The target is a pilus assembly protein from Lichenicola, possibly a single domain of it.

Target sequence: MALLSPALVMLFLGTFEITQLIRVKTKMALAAQVIQDMVASQNSATASTLKIAYSGGQLVMAPFTGAGLTAAIASVTFNSSGAANTVAWQMLEGNATGMTKSAACTLAARMSLGSDSVIVVTTTYAYTPVLSYMLGKNYLLTQVTFGRPRNTGSISGPNTSPAGLTGNC

Starting antibody Fv, with heavy chain (HC) and light chain (LC) each numbered sequentially: VH: EVQLVESGGGLIQPGGSLRLSCAASGFTFSSYNMSWVRQAPGKGLEWVSVIYIEGFTLYADSVKGRFTISRDNSKNTLYLQMSSLRAEDTAVYYCARVDYGKFDYWGQGTMVTVSS VL: DIQMTQSPFTLSASVGDRVTITCRASQSILYPVNWYQQKPGKAPKLLIYASGNLASGVPSRFSGSESGTDFTLTISSLQPEDFATYYCQQNNLSSYTFGQGTKVEIK

Modelled complex:
Amino acid sequence: MALLSPALVMLFLGTFEITQLIRVKTKMALAAQVIQDMVASQNSATASTLKIAYSGGQLVMAPFTGAGLTAAIASVTFNSSGAANTVAWQMLEGNATGMTKSAACTLAARMSLGSDSVIVVTTTYAYTPVLSYMLGKNYLLTQVTFGRPRNTGSISGPNTSPAGLTGNC
Amino acid sequence: EVQLVESGGGLIQPGGSLRLSCAASGFTFSSYNMSWVRQAPGKGLEWVSVIYIEGFTLYADSVKGRFTISRDNSKNTLYLQMSSLRAEDTAVYYCARVDYGKFDYWGQGTMVTVSS
Amino acid sequence: DIQMTQSPFTLSASVGDRVTITCRASQSILYPVNWYQQKPGKAPKLLIYASGNLASGVPSRFSGSESGTDFTLTISSLQPEDFATYYCQQNNLSSYTFGQGTKVEIK
């Protein structure tokens, strides 16, 4: 009867946990991109169209549950000198906390020159590892993605709750 | 009207165990994340733990491995199982409802005293 | 680690005064700040959420704002019932963090 060494077992478990964390982060990036793409294709966003985009992001999380996903979706406009100027609107999905104005503007400013506005999507994911009773750690993960409106210079947003912060950067 | 009522506090010796309960009413308990926040006598507020509607949990570093948050949605009750209690765990423990990252409703608190 | 530093720790003021309390993050933060009021022997009460929105039933003399890493609670005309301790609160990736508190006292 062969016995596995404790060191080999620990290496396997550590590698598995790291691999699963990478997969969750990859799925979150894809979910954020799906949400951003669905929003960027609109001329004006409503509470219902943003909810549909968020639901699309939840489906992308498979095989991980979509229930752990939140999204904050914001439009940041730029001034004529190319600097981020205003958070025009921010909508919160799945109990998202939302971004500060300065965070949304700083994130949007990472985009290349030439944008009239940028859609910023920040996702969080409440991840409980499948083997958590073996390693016993929970993770609250964050991903950010950006995109330009496809059909307009800026996308008008809804004026209903739940909304995050808006205004000058 | 939203109400949160804590119970189960008391005097306990160091190393002891205690379970706090928080009875919720006036809202759909299963639709909200819930949290425990404590306040040592004469001190500020300190977050202890949160549980999400889907069962995800987080703990402050000071209580990790010693405290366990749980909920029973059929009884509209939040729990905090405390073990390996220390003198620095002496505080009023508040139950709070979490909505979009804020603690919008609080109970009146239950006192836990850990002393020899 | 993000630290939330409130100032002042104690503030003496008269009824009718304009009062300003600041909560400063040690670095830029992603999420906005919430404000709570706590009277002696009572549970905290949500006052301001998402840096600037009034909670239900909160008088309009309360306001909140943000600028960079500074988050401010302002009481435009202090009333007798406003003498209390005020806390800011922030979430981050792994925890919720409260400021140390600011006690507003009668001058």

All structures and effects described here are predicted by computation, and none has been checked by experiment.

The first step makes HC D99M and Y100I in CDR-H3. Asp99 grazes target Asn95, while Tyr100 lies against target Leu92, Asn95 and Pro162 and hydrogen-bonds to Asn95 through its backbone. Predicted affinity decreases sharply, and the starting design stays. No reliable complex emerges, perhaps because two nonpolar side chains suit the surroundings of an asparagine poorly.

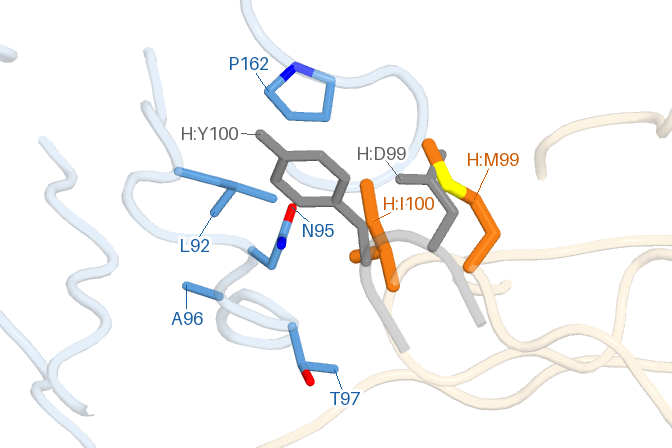
HC Y100I and D99M near target Leu92, Asn95 and Pro162, with old side chains gray, new ones orange and target residues blue. The close-ups each come from a single predicted structure, whose polar contacts are dashed; the description keeps to bonds found in a majority of the models.

The next step combines HC Y52V and F56L with LC S51T. Tyr52 rests on target Ala126, Phe56 covers Ala126, Tyr127 and Asn138 through Leu140, and Ser51 meets target Leu165. The result is a decrease in predicted affinity, so none is kept. All three replacements make only glancing contact. The smaller HC side chains probably cannot cover the strand surface as the rings do.

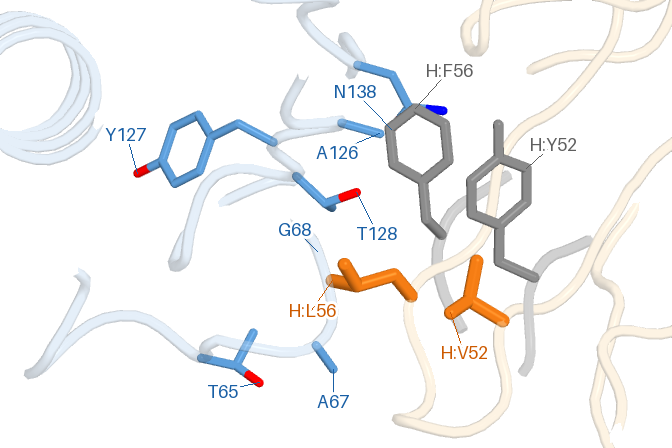
HC F56L and Y52V beside target Ala67, Gly68 and Ala126.

HC F56I is then paired with LC S51W and L93F, changing the ring over target Ala126 and Leu140, the serine at Leu165 and a leucine that contacts target Thr142. Predicted affinity falls steeply, and the mutations are dropped. The antibody cannot be placed with confidence. Lost HC coverage or added LC bulk could be responsible.

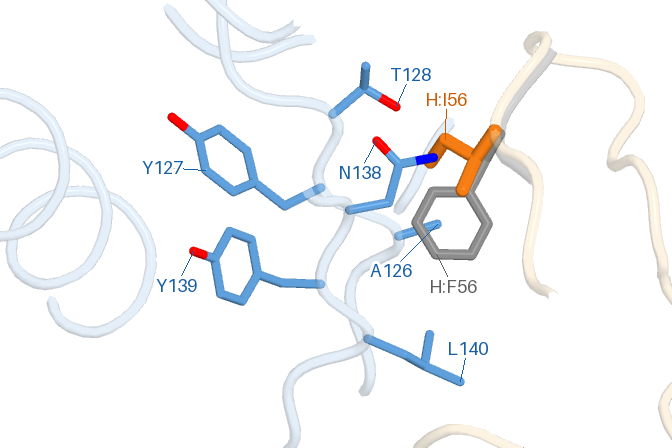
HC F56I, laid onto the earlier design's pose, near target Ala126, Tyr127 and Leu140.

Step four makes HC Y100R and LC S51D, replacing the tyrosine on target Leu92, Asn95 and Pro162 and the serine on Leu165. Predicted affinity increases, and this variant becomes the current lead. Arg100 lies along target Asn95 and Ala96, while Asp51 only skims the surface. LC Asn53 gains a hydrogen bond to the backbone of target Ala163, and LC Glu66 trades its bond to target Lys101 for one to Ser102. A long, polar arginine plausibly suits this loop, though the two mutations share the credit.

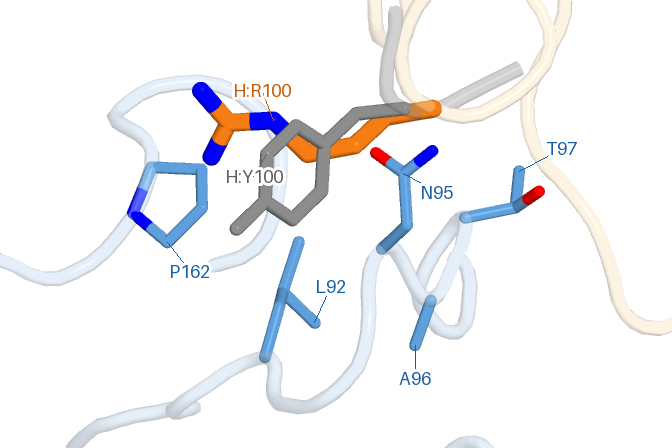
HC Y100R beside target Leu92, Asn95 and Ala96.

From this lead come HC R100F and LC D51S, which remove the arginine on target Asn95 and Ala96 and the aspartate lightly touching Thr100, Gly164 and Leu165. A large decrease in predicted affinity follows, with no dependable binding mode, and the lead stands. This variant differs from the starting design only by the missing hydroxyl of HC Tyr100, which suggests that the position needs a polar group.

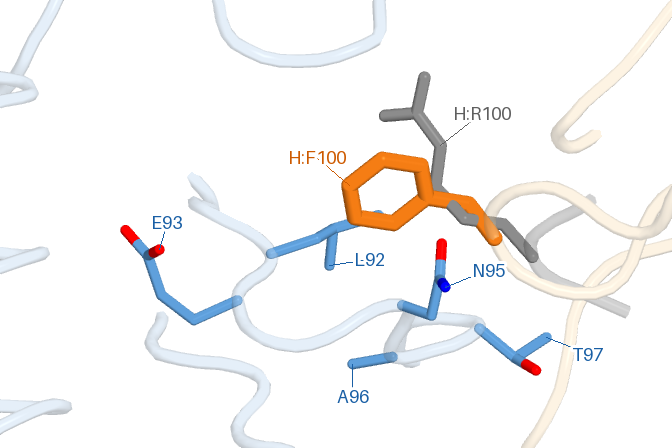
HC R100F near target Leu92, Asn95 and Ala96.

HC D99S and G101P alter residues that brush target Asn95 and Thr97, respectively. Predicted affinity drops heavily, and both are discarded. The model finds no convincing complex. Proline restricts the backbone and lacks an amide hydrogen, so it may distort CDR-H3, although the serine could also contribute.

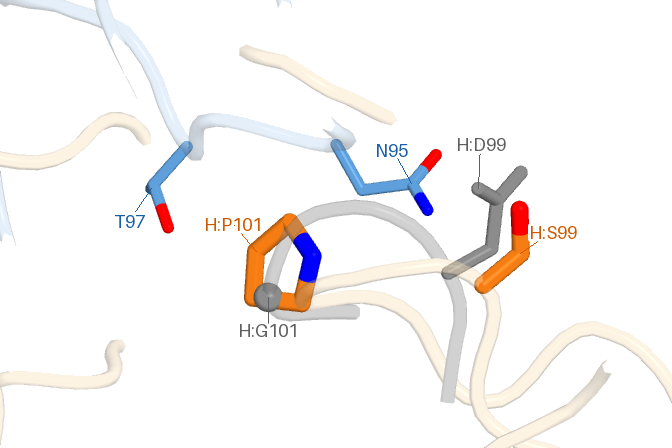
HC G101P and D99S near target Asn95 and Thr97.

Step seven joins HC Y52I, at the contact with target Ala126, to LC P32N, where proline sits against target Thr97 and Leu165. The lead is retained because predicted affinity decreases greatly. The placement is again uncertain. Losing the tyrosine ring, or the proline that may hold CDR-L1 in shape, could explain this.

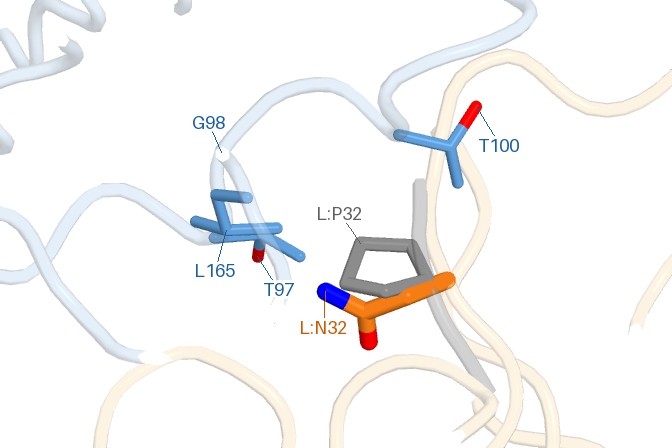
LC P32N near target Thr97, Thr100 and Leu165.

Next come HC E54T and LC L30K. In the current lead, Glu54 only grazes target Ala67, Gly68 and Ala126. Leu30 contacts target Met99 and forms a backbone-to-backbone hydrogen bond with Thr100. Predicted affinity increases, and both mutations are carried forward. Thr54 settles against Ala67, while Lys30 keeps the backbone bond but loses the Met99 contact in this model. A short, uncharged threonine may fit this small nonpolar patch better than glutamate.

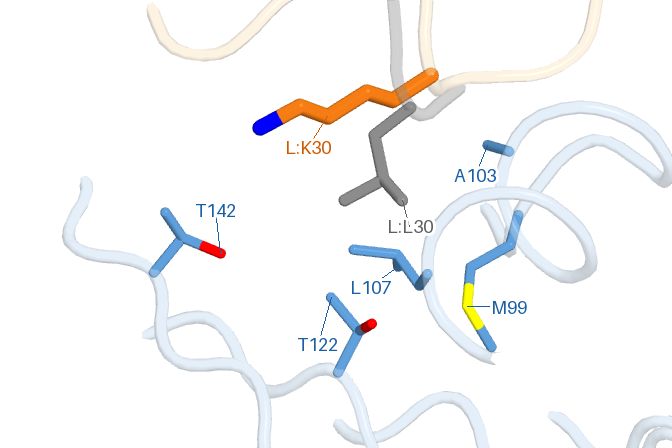
LC L30K near target Met99, Ala103 and Thr142.

Step nine makes HC F56P, L58F and D99Y. Phe56 spans target Ala126, Tyr127 and Asn138 through Leu140, Leu58 has no consistent contact, and Asp99 brushes Asn95. With an increase in predicted affinity, the triple mutant becomes the current lead. Pro56 holds Ala126 and Tyr127, Phe58 takes over Asn138 through Leu140, and Tyr99 rests against Asn95. HC Tyr52 also reaches target Leu140, and HC Ser31 gains a backbone hydrogen bond to Asn95. Two residues now share the surface that one ring covered, which may help, though no mutation is tested alone.

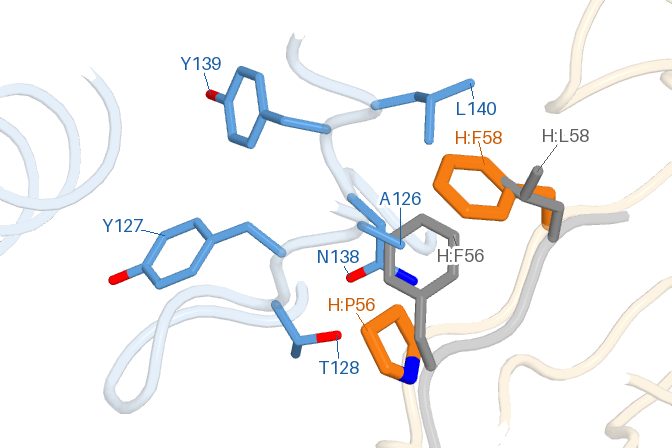
HC F56P and L58F over target Ala126, Tyr127, Asn138, Tyr139 and Leu140.

LC N53A and L93G shorten two side chains. Asn53 contacts target Pro162 and hydrogen-bonds to the Ala163 backbone, while Leu93 now touches target Thr97, Thr124 and Leu140. Predicted affinity is essentially unchanged, and the lead stays. Ala53 loses contact and Gly93 scarcely reaches Leu140, though LC Asp51 gains contact with target Leu165. The original contacts apparently contribute little or are compensated.

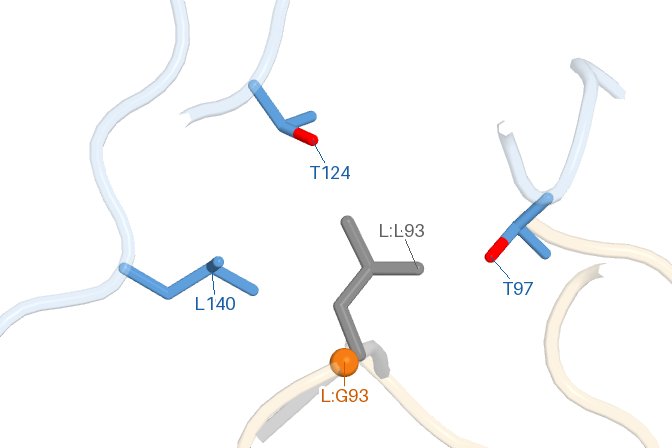
LC L93G beside target Thr97, Thr124 and Leu140.

HC Y52K and F58S are combined with LC S94Y. All three original residues touch target Leu140, with Tyr52 also on Ala126 and Phe58 on Asn138 and Tyr139. Predicted affinity decreases markedly, so the variant is set aside. Tyr94 still meets Leu140, but Lys52 keeps only Ala126 and Ser58 has no lasting contact. Stripping both HC rings from this largely hydrophobic patch is the likely cost.

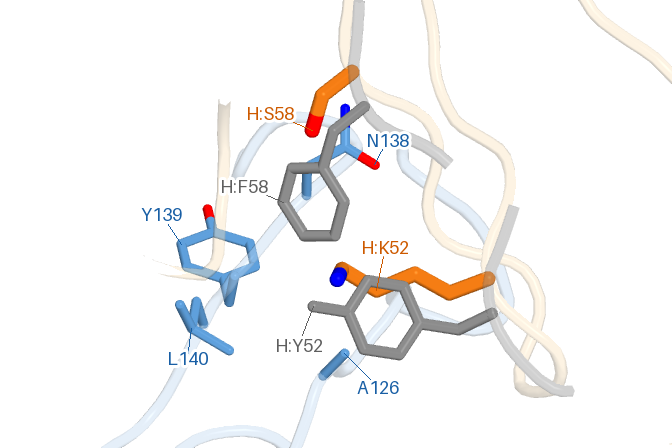
HC F58S and Y52K near target Ala126, Tyr139 and Leu140.

Step twelve makes HC P56V and R100N. Pro56 contacts target Ala126 and Tyr127. Arg100, in the current lead, lies along target Leu92, Asn95 and Ala96, with hydrogen bonds to Leu92 and Thr97. Predicted affinity holds steady, and neither is adopted. Val56 keeps the proline's contacts and adds Asn138, while Asn100 retains Asn95 and Ala96 and bonds to the Ala96 backbone. Position 100 thus seems to need polarity more than positive charge.

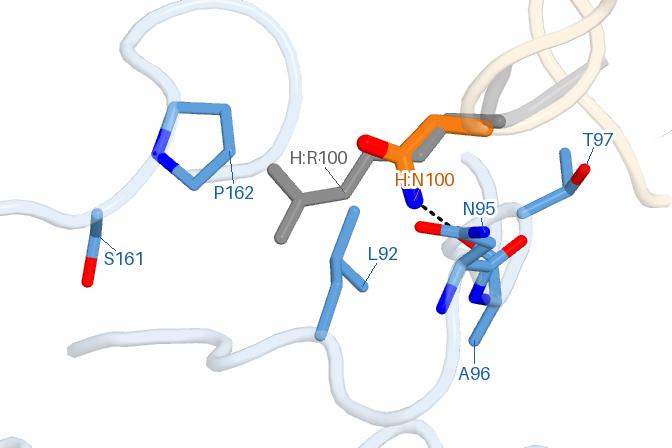
HC R100N beside target Leu92, Asn95 and Ala96.

HC F58W accompanies LC N53H and S94K. Phe58 covers target Asn138 through Leu140, Asn53 engages Pro162 and Ala163, and Ser94 touches Leu140. There is little change in predicted affinity, and the lead remains. Trp58 keeps the patch and adds Ala126, Lys94 stays on Leu140, and His53 only skims Ala163. A larger ring appears acceptable at HC position 58.

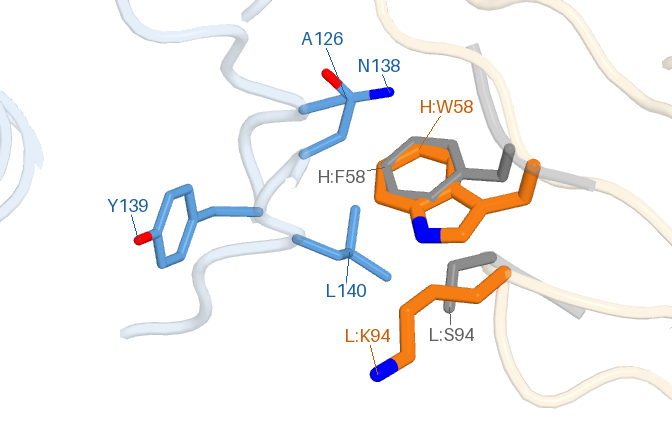
HC F58W and LC S94K near target Ala126, Tyr139 and Leu140.

HC G101S is tried with LC I29L and S94H. Gly101 hydrogen-bonds through its backbone to target Thr97, Ile29 grazes target Thr100, and Ser94 meets Leu140. Predicted affinity stays about level, leaving the lead in place. Ser101 keeps the backbone bond and adds a side-chain bond and packing with Thr97, while the LC contacts at both mutated positions persist. The contacts do not explain why these additions bring no gain.

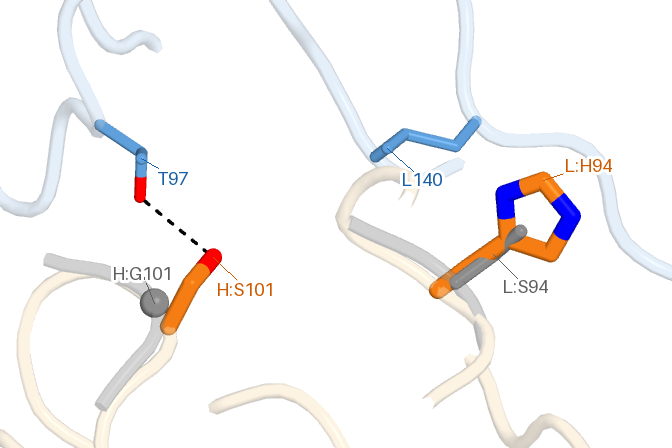
HC G101S and LC S94H near target Thr97 and Leu140.

Step fifteen pairs HC F58L, at the ring on target Asn138 through Leu140, with LC N91Y, where asparagine lightly touches target Thr97. Predicted affinity decreases, and both are rejected. Tyr91 gains contact with Thr97, but Leu58 reaches only Leu140. Together with the serine and tryptophan variants, this suggests that position 58 needs an aromatic ring's breadth.

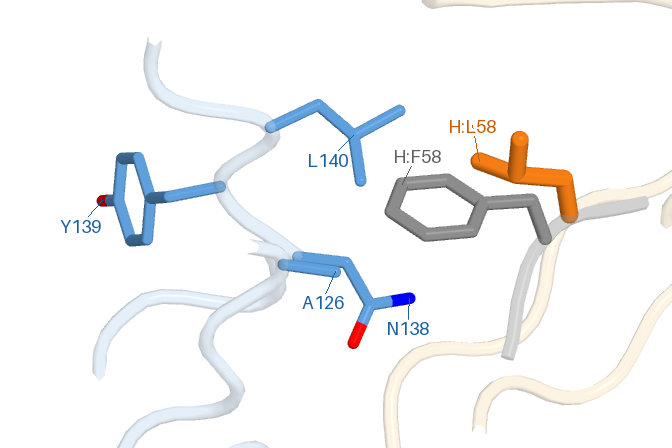
HC F58L near target Asn138, Tyr139 and Leu140.

The best design is the lead from step nine, carrying HC E54T, F56P, L58F, D99Y and Y100R with LC L30K and S51D. Its interface is modelled with confidence, and its predicted affinity is far above that of the starting design.

Final sequence: VH: EVQLVESGGGLIQPGGSLRLSCAASGFTFSSYNMSWVRQAPGKGLEWVSVIYITGPTFYADSVKGRFTISRDNSKNTLYLQMSSLRAEDTAVYYCARVYRGKFDYWGQGTMVTVSS VL: DIQMTQSPFTLSASVGDRVTITCRASQSIKYPVNWYQQKPGKAPKLLIYADGNLASGVPSRFSGSESGTDFTLTISSLQPEDFATYYCQQNNLSSYTFGQGTKVEIK

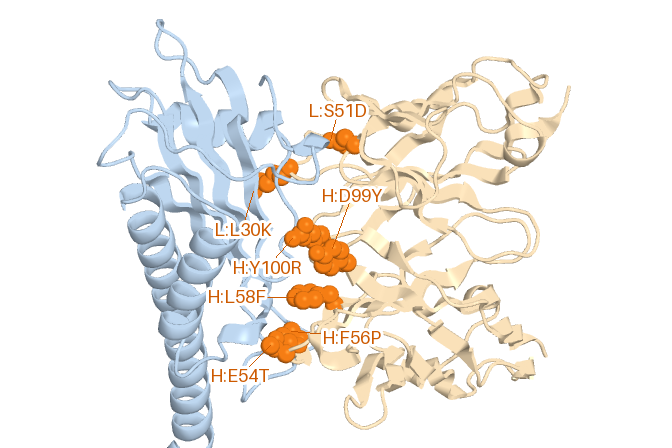
The final complex, with the target pale blue, the antibody pale orange and side chains that differ from the start as orange spheres.

Against this target, the predictions favor aromatic cover for the strand surface around Ala126, Tyr139 and Leu140: tyrosine at HC 52 and phenylalanine or tryptophan at HC 58. With that cover, a compact proline or valine suffices at HC 56, and threonine suits HC 54 near target Ala67. Along target Asn95 to Thr97, they favor tyrosine at HC 99, a polar arginine or asparagine at HC 100, and glycine or serine at HC 101. The favored designs also keep the hydrogen bonds from HC Thr57 to target Asn138 and from the LC 30 backbone to target Thr100, along with LC Pro32 against target Leu165. LC positions 53 and 94 appear permissive.

The changes to avoid, judged mostly from combined mutations, are removing the ring at HC 52 or 58, placing a purely nonpolar side chain at HC 100, introducing proline at HC 101, replacing LC Pro32 and putting tryptophan at LC 51.